# Nanobody against a Planctomycetota HPr-family protein: what the interface rewards

The target is an HPr family phosphocarrier protein from Planctomycetota, and the sequence used here may be only one domain of it. HPr proteins are best known for relaying phosphate groups in bacterial sugar uptake. The binder is a nanobody, numbered straight along its chain rather than by an antibody scheme.

Target sequence: MSGMGIHRAVATVRNLRGLHMRPLGLIAKKALSFSCDIHVVRGVNRVDAKSLFDLLTLGAEAGVQLSVEASGTDADGAVLQLVALIESDFEALESPVRAV

Starting nanobody, the first baseline: EVQLLESGGGLVQPGGSLRLSCAASGRIGRIIMMAWFRQAPGKERELVSEILYDGRTNYADSVKGRFTISRDNSKNTLYLQMNSLKPEDTAVYYCNARIIRDWDIGDYWGQGTLVTVSS

The predicted pose of the binder on its target:
Amino acid sequence: MSGMGIHRAVATVRNLRGLHMRPLGLIAKKALSFSCDIHVVRGVNRVDAKSLFDLLTLGAEAGVQLSVEASGTDADGAVLQLVALIESDFEALESPVRAV
Amino acid sequence: EVQLLESGGGLVQPGGSLRLSCAASGRIGRIIMMAWFRQAPGKERELVSEILYDGRTNYADSVKGRFTISRDNSKNTLYLQMNSLKPEDTAVYYCNARIIRDWDIGDYWGQGTLVTVSS
């Protein structure tokens, strides 16, 4: 039943430095864990979420809205997990606490 | 430092054509995207067209079929061929490049070139 439809959701970039090289690398890695086709859309630019260089073309600064689109067997899970990841605070994930 | 220099703007009658150029110079790393934006008086800057690192192109619906973006990689020069121009195409046109340099992503903008479409 699933896998025949297209699932879409909007993610807002919350990371203060936007989606630079490292966040986009993590996003591509997560997208590769799904078997469905996954695209990220900004305006007229629709790119393969599994390609880091494609993702780099988005220019996704803080506050930018991106549409995540997936089609295929695991599309529901892919959309949900990628939206959550795109909205993450990547600055906090690997930074040591300097003042504490 | 990357510099983008636009040229080719001017006054043209409706139905006419213009070709814009944007020369990129300086410490050019890996260009992942180049684009044309435009801004009419009192309006927000909007994307006109872009060309990606692998040659794929995207166009705003308002210019699709009339404008053609292209790039000469040997000259680091971006072009916009504008045909069947309409008064609503009147704007300052800006060149934009997204470049990876030293593991960082830079956005660079030109100064703009004015296109006026008027009888």
């Amino acid at each position: 039943m699933s896998g025949m439809g297209i699932h879409r959701a909007v993610a807002t970039v919350r990371n203060l430095r936007g989606l630079h090289m490292r966040p986009l690398g993590l996003i591509a890695k997560k997208a590769l864990s799904f078997s469905c086709d996954i695209h990220v859309v900004r305006g007229v630019n629709r790119v393969d979420a599994k390609s880091l260089f494609d993702l780099l073309t988005l220019g996704a600064e803080a506050g930018v809205q991106l549409s995540v689109e997936a089609s295929g067997t695991d599309a529901d899970g892919a959309v949900l997990q990628l939206v959550a990841l795109i909205e993450s605070d990547f600055e906090a994930l690997e930074s040591p606490v300097r003042a504490v | 430092e990357v510099q983008l220099l636009e040229s080719g703007g001017g006054l043209v009658q409706p139905g006419g054509s213009l070709r814009l150029s944007c020369a990129a110079s300086g410490r050019i790393g890996r260009i992942i995207m180049m684009a044309w934006f435009r801004q009419a008086p009192g309006k927000e800057r909007e994307l006109v067209s872009e060309i990606l690192y692998d040659g794929r192109t995207n166009y705003a619906d308002s210019v699709k079929g009339r404008f053609t973006i292209s790039r000469d990689n040997s000259k680091n020069t971006l072009y916009l061929q504008m045909n069947s121009l309409k008064p609503e195409d009147t704007a300052v046109y800006y060149c934009n490049a997204r470049i990876i340099r030293d593991w960082d992503i830079g956005d660079y903008w030109g100064q703009g070139t004015l296109v006026t479409v008027s009888s």

The site combines helix residues (Met21, Phe53, Asp54, Leu56, Thr57) with a neighbouring strand and loops that include Val44, Asn45, Gly59 and Glu61. It is therefore a mostly greasy surface with charged and polar groups around it. In the starting pose, CDR1 and CDR2 of the nanobody covered Phe53, Asp54 and Thr57, while CDR3 reached Met21, Leu56 and Gly59.

Every pose and ranking here was computed by a structure prediction model, and none has been tested at the bench. Each candidate was built on the current baseline and replaced it only if it ranked higher.

## CDR2 over Thr57 and Asp54

The first candidate carried L52V, and its predicted affinity was far lower than the baseline's. Leu52 of the binder had packed on the target's Thr57. With valine, the model found no pose it trusted, so there were no new contacts to compare. The shorter side chain probably filled the space less well.

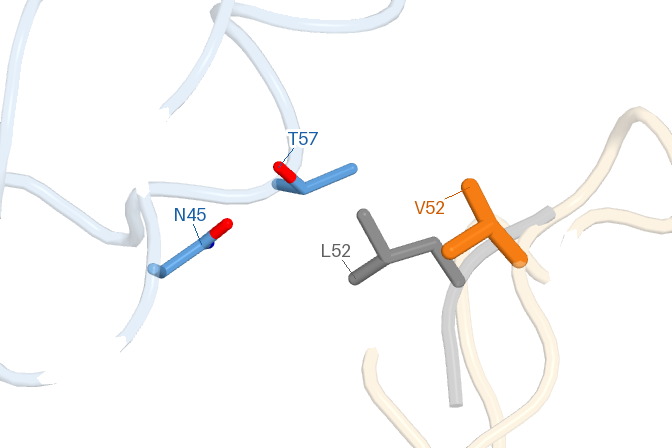
Close-up of L52V, with the old side chain in gray, the new one in orange and target residues Asn45 and Thr57 in blue. Only one of the repeated predictions is pictured each time, with dashes for its possible hydrogen bonds; the text counts only contacts that most of the models share.

Next came Y53F, which was expected to be a far weaker binder. Tyr53 had packed on the target's Phe53 and Thr57 and hydrogen-bonded to its Asp54. Phenylalanine keeps the ring but has no hydroxyl, so the loss of that hydrogen bond is the likely problem. Again, no reliable pose came out.

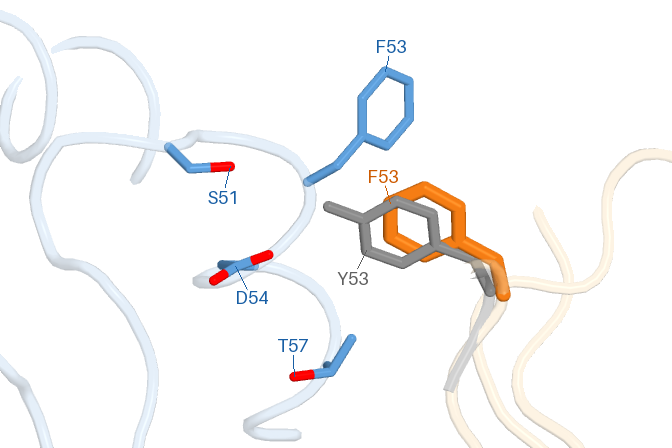
Close-up of Y53F laid onto the earlier design's pose, with target residues Ser51, Phe53, Asp54 and Thr57 drawn.

## CDR1 and CDR3 around the helices

The I32Q/I105M candidate ranked far lower. Ile32 had packed on target residues Leu56 and Thr57, and Ile105 on His20 and Leu56. The model could not place the variant with confidence. Putting polar glutamine into a greasy contact may have hurt, but the two substitutions were never separated.

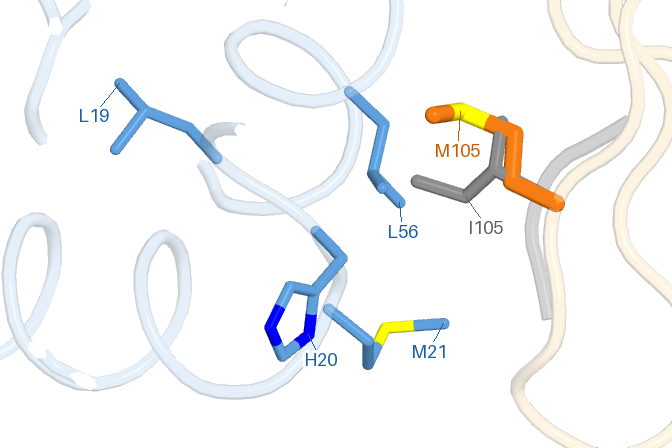
Close-up of I105M laid onto the earlier design's pose, with target residues Leu19, His20, Met21 and Leu56 drawn.

Y53R/R98Y followed, with predicted affinity far below the baseline's. The first substitution replaced the tyrosine that met Phe53, Thr57 and Asp54; the second replaced an arginine packed on the target's Gly59. Arginine at 53 lacks the aromatic ring, a plausible handicap, though the pair cannot be split and the predicted pose was unreliable.

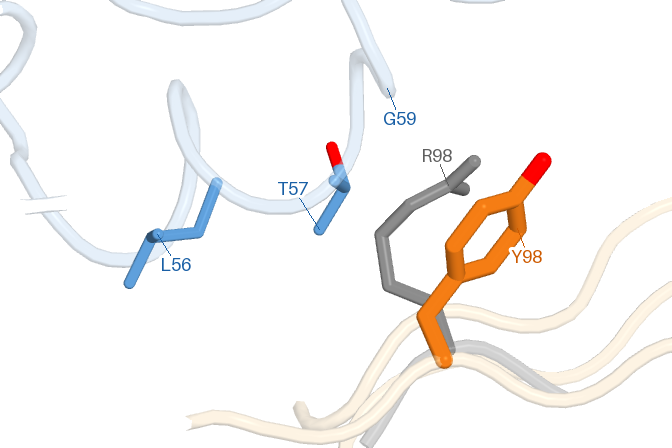
Close-up of R98Y laid onto the earlier design's pose, with target residues Leu56, Thr57 and Gly59 drawn.

R30M, tried alone, was also expected to be a far weaker binder. Arg30 had packed on the target's Phe53. Methionine is long and flexible too, but it is uncharged, which suggests that the positive charge beside the aromatic ring mattered. The model offered no dependable pose to check this against.

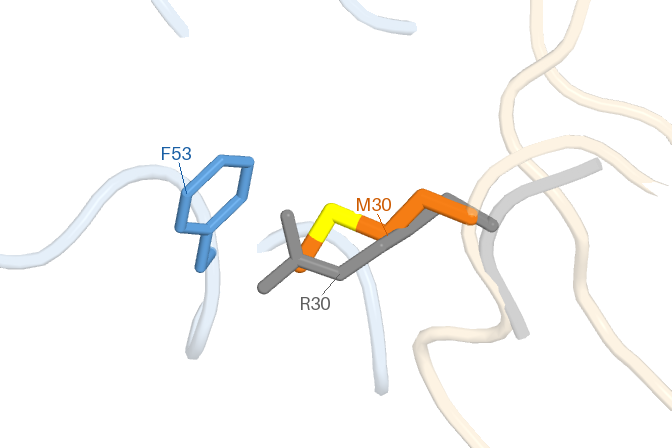
Close-up of R30M, with target residue Phe53 drawn.

## The CDR2 edge and its CDR3 partners

N58E ranked far lower than the baseline. Asn58 sat against the target's Val44 at the edge of the interface. Glutamate is larger and brings a negative charge to a hydrophobic neighbour, a likely reason for the poor result. No trustworthy pose was found.

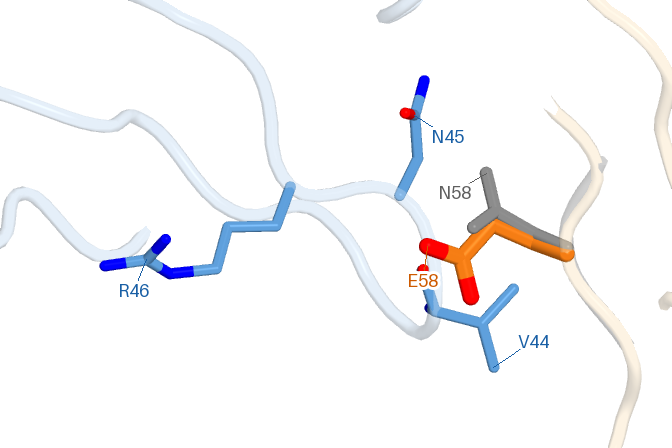
Close-up of N58E laid onto the earlier design's pose, with target residues Val44, Asn45 and Arg46 drawn.

The candidate with Y53L/R98Y had far lower predicted affinity. Leucine at 53 is hydrophobic, but it has neither the ring nor the hydroxyl that had served Phe53, Thr57 and Asp54. That fits the loss, although Arg98 and its packing on Gly59 changed at the same time. The pose was again uncertain.

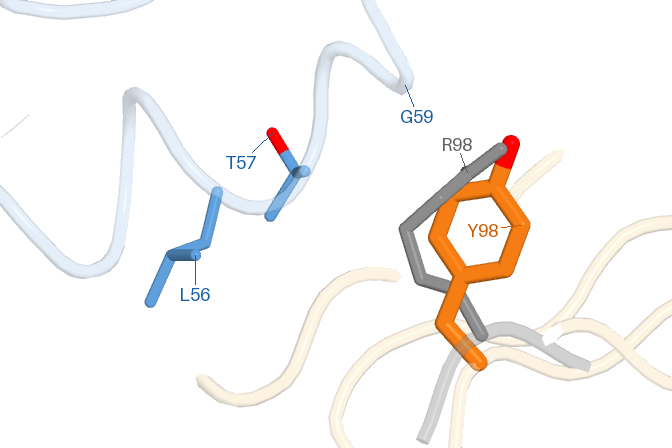
Close-up of R98Y, from the Y53L/R98Y candidate, laid onto the earlier design's pose with target residues Leu56, Thr57 and Gly59 drawn.

L52Q/I100L was expected to bind far more weakly. Leu52 had packed on Thr57, and Ile100 on the target's Met21 and Phe53. Glutamine is about as long as leucine but polar, so it probably suited the Thr57 contact poorly. The part played by I100L is unknown, and the model settled on no firm pose.

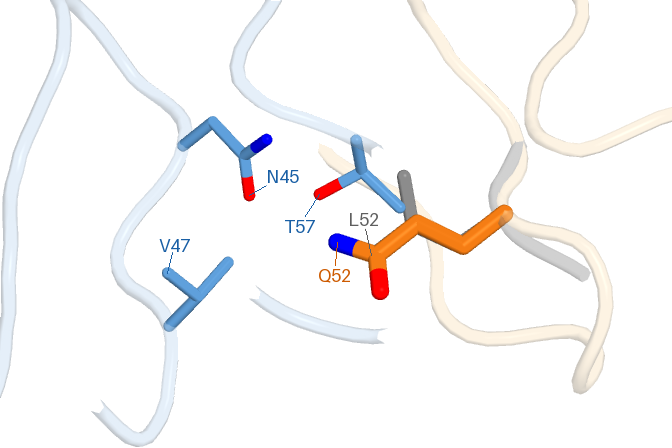
Close-up of L52Q laid onto the earlier design's pose, with target residues Asn45, Val47 and Thr57 drawn.

With L52R/I105V, the candidate ranked far lower. Arginine put a large, charged side chain where leucine had packed on Thr57, while valine shortened the residue facing His20 and Leu56. The charge at 52 is a reasonable suspect, but neither substitution can be blamed alone, and confidence in the pose was lost.

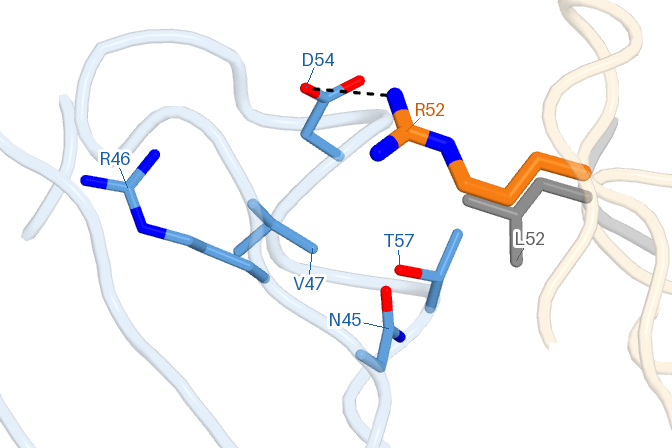
Close-up of L52R, with target residues Asn45, Arg46, Val47, Asp54 and Thr57 drawn.

## The acidic stretch of CDR3

D104E/D107N ranked higher, and both substitutions were carried into a new baseline. Residue 104 had no steady target contact before or after. Asp107 had sat near the target's Glu61, negative beside negative; Asn107 is neutral and only grazed it. Less repulsion is a plausible reason for the gain, though the two substitutions were made together.

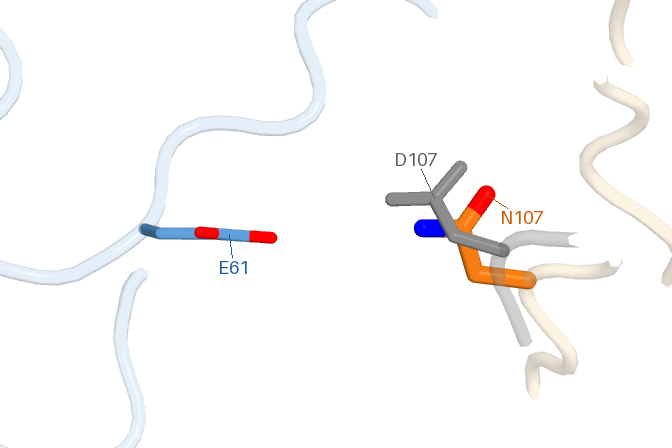
Close-up of D107N, with target residue Glu61 drawn.

## Asn58, the arginines and Glu50

N58V, made on the new baseline, was expected to be a far weaker binder. Asn58 now hydrogen-bonded to the target's Asn45 as well as packing on Val44. Valine can pack but cannot form that side-chain hydrogen bond, which probably explains the drop. The model had no confidence in where the variant sat.

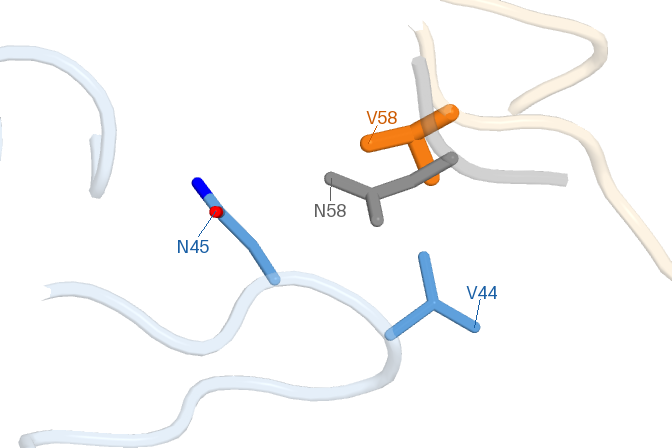
Close-up of N58V, with target residues Val44 and Asn45 drawn.

The R30L/R98L candidate had far lower predicted affinity, and its pose moved elsewhere on the target. Leu98 packed on Gln81, while Leu30 made only slight contact with Ser88, Asp89, Phe90 and Leu93. The original contacts with Phe53 and Gly59 were gone. Losing two positive charges may have loosened the hold on the first site, but their shares cannot be told apart.

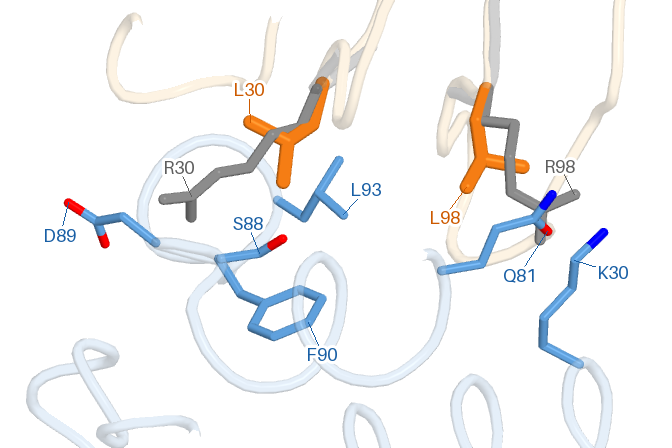
Close-up of R30L and R98L with the old binder laid onto the new pose, with target residues Lys30, Gln81, Ser88, Asp89, Phe90 and Leu93 drawn.

E50D/Y53L came next and ranked far lower. Glu50 had only brushed the target's Val44 and Asn45, whereas Tyr53 still held Phe53, Thr57 and Asp54. Loss of the tyrosine's ring and hydroxyl is the likelier cause, but the pairing leaves doubt. No sound pose emerged.

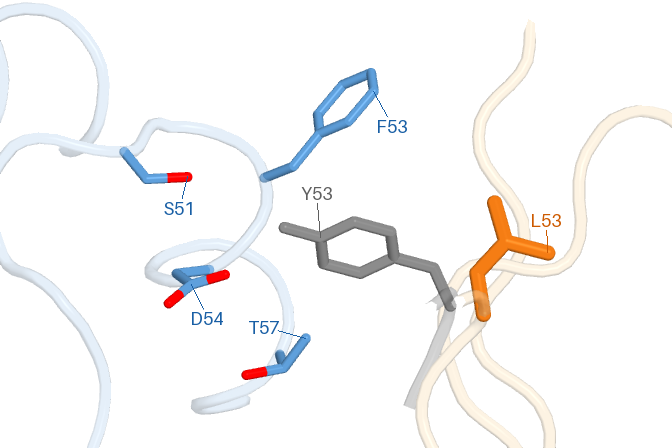
Close-up of Y53L laid onto the earlier design's pose, with target residues Ser51, Phe53, Asp54 and Thr57 drawn.

## Residue 33 in CDR1

M33K was expected to be a stronger binder, and it joined the baseline. Met33 had made only light contact with the target's Thr57. Lys33 packed on that residue, and its side chain hydrogen-bonded to the Thr57 backbone. As a lone substitution, it can be credited with the predicted gain, probably through this added polar contact.

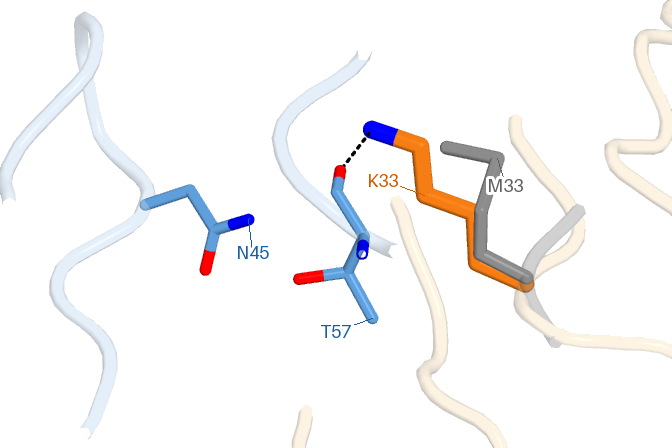
Close-up of M33K, with target residues Asn45 and Thr57 drawn.

## Residue 103 and its CDR3 neighbours

W103P had lower predicted affinity, so the baseline stood. Trp103 had packed on the target's Met21, while Pro103 had no steady contact. Ile100 gained packing on Phe53, but Arg98 lost its side-chain hydrogen bond to the backbone of Leu56. Proline's rigidity may have disturbed the loop.

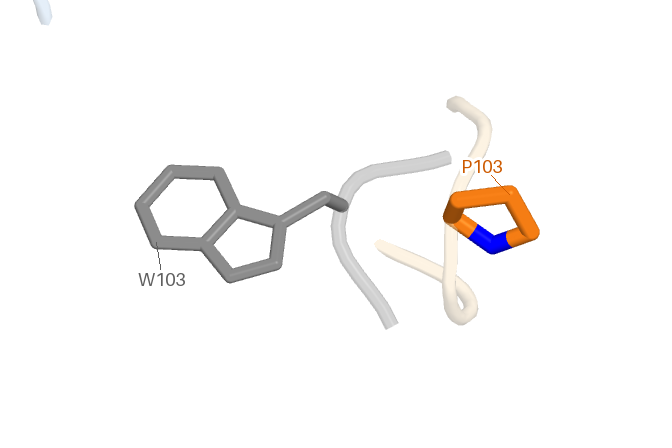
Close-up of W103P with the old binder laid onto the new pose; no target residue is close enough to be drawn.

W103E/I105L ranked higher, and both substitutions became part of the baseline. Glu103 barely met Met21, while Leu105 kept the packing on Leu56. Arg98 again lost its hydrogen bond to the Leu56 backbone, but it formed a salt bridge with the target's Glu61, despite lying near the like-charged Arg42. That new charge pairing may account for the gain, which belongs to the pair of substitutions rather than to either one.

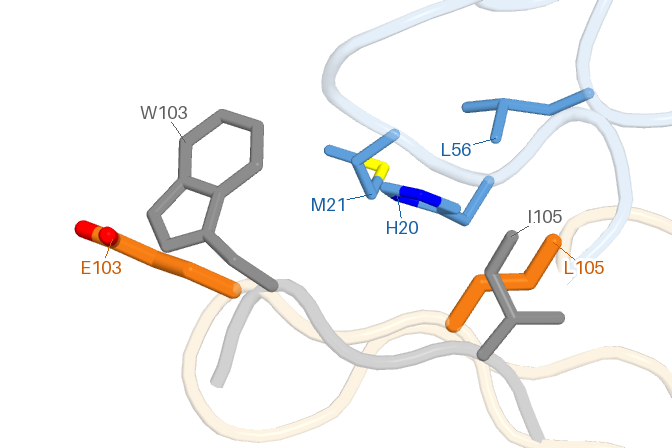
Close-up of W103E and I105L, with target residues His20, Met21 and Leu56 drawn.

E50S/R98L was expected to be a far weaker binder. Glu50 had made only faint contact with Val44 and Asn45, but Arg98 now packed on Gly59 and paired with Glu61. Leucine cannot form that salt bridge, a likely cause, although E50S was present too. The model gave no convincing pose.

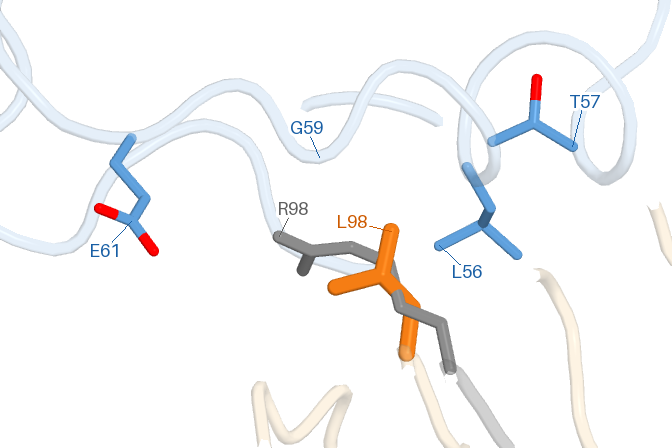
Close-up of R98L, with target residues Leu56, Thr57, Gly59 and Glu61 drawn.

## The best design

The best design was therefore the last baseline, carrying M33K, W103E, D104E, I105L and D107N. It ranked far higher than the starting nanobody, with a confidently predicted interface.

Final sequence: EVQLLESGGGLVQPGGSLRLSCAASGRIGRIIKMAWFRQAPGKERELVSEILYDGRTNYADSVKGRFTISRDNSKNTLYLQMNSLKPEDTAVYYCNARIIRDEELGNYWGQGTLVTVSS

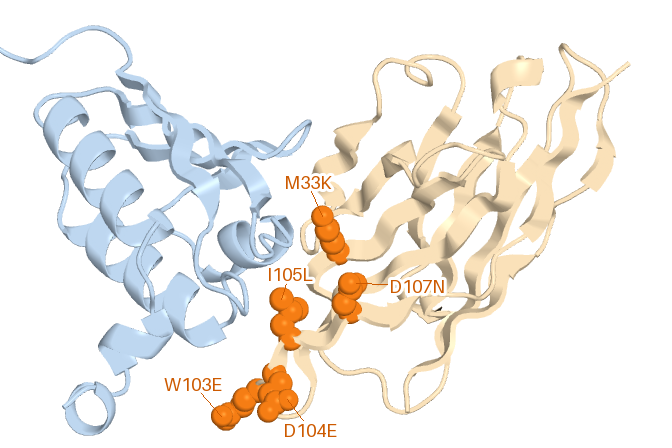
The whole final complex, with the target in pale blue, the binder in pale orange and the side chains that differ from the start as orange spheres.

## What this target wants from a binder

The predictions favor a greasy core with well-placed polar and charged groups around it. Over the target's Thr57, they favor leucine at 52: valine failed to match it alone, and glutamine and arginine did no better in pairs. At 53 they favor tyrosine, with both its ring and its hydroxyl, to serve Phe53, Thr57 and Asp54. Lysine at 33 adds a useful polar contact with the Thr57 backbone.

Arginine at 30 suits Phe53 better than methionine does. Position 58 favors asparagine, neutral and polar, beside Val44 and Asn45; both a negative charge and a purely greasy side chain were predicted to be costly.

In CDR3, arginine at 98 looks valuable near Gly59 and Glu61, though its replacements were always tested alongside other changes. Leucine at 105 can pack on Leu56, and glutamate at 103 is tolerated in that company, while proline at 103 is best avoided. Near Glu61, a neutral residue at 107 seems preferable to an acidic one, again with the doubt of a paired test. Isoleucines 32 and 100 pack on the helices, but their own importance was never isolated. Arg56, modelled in a salt bridge with the target's Asp54, was never varied, so keeping it is the cautious choice.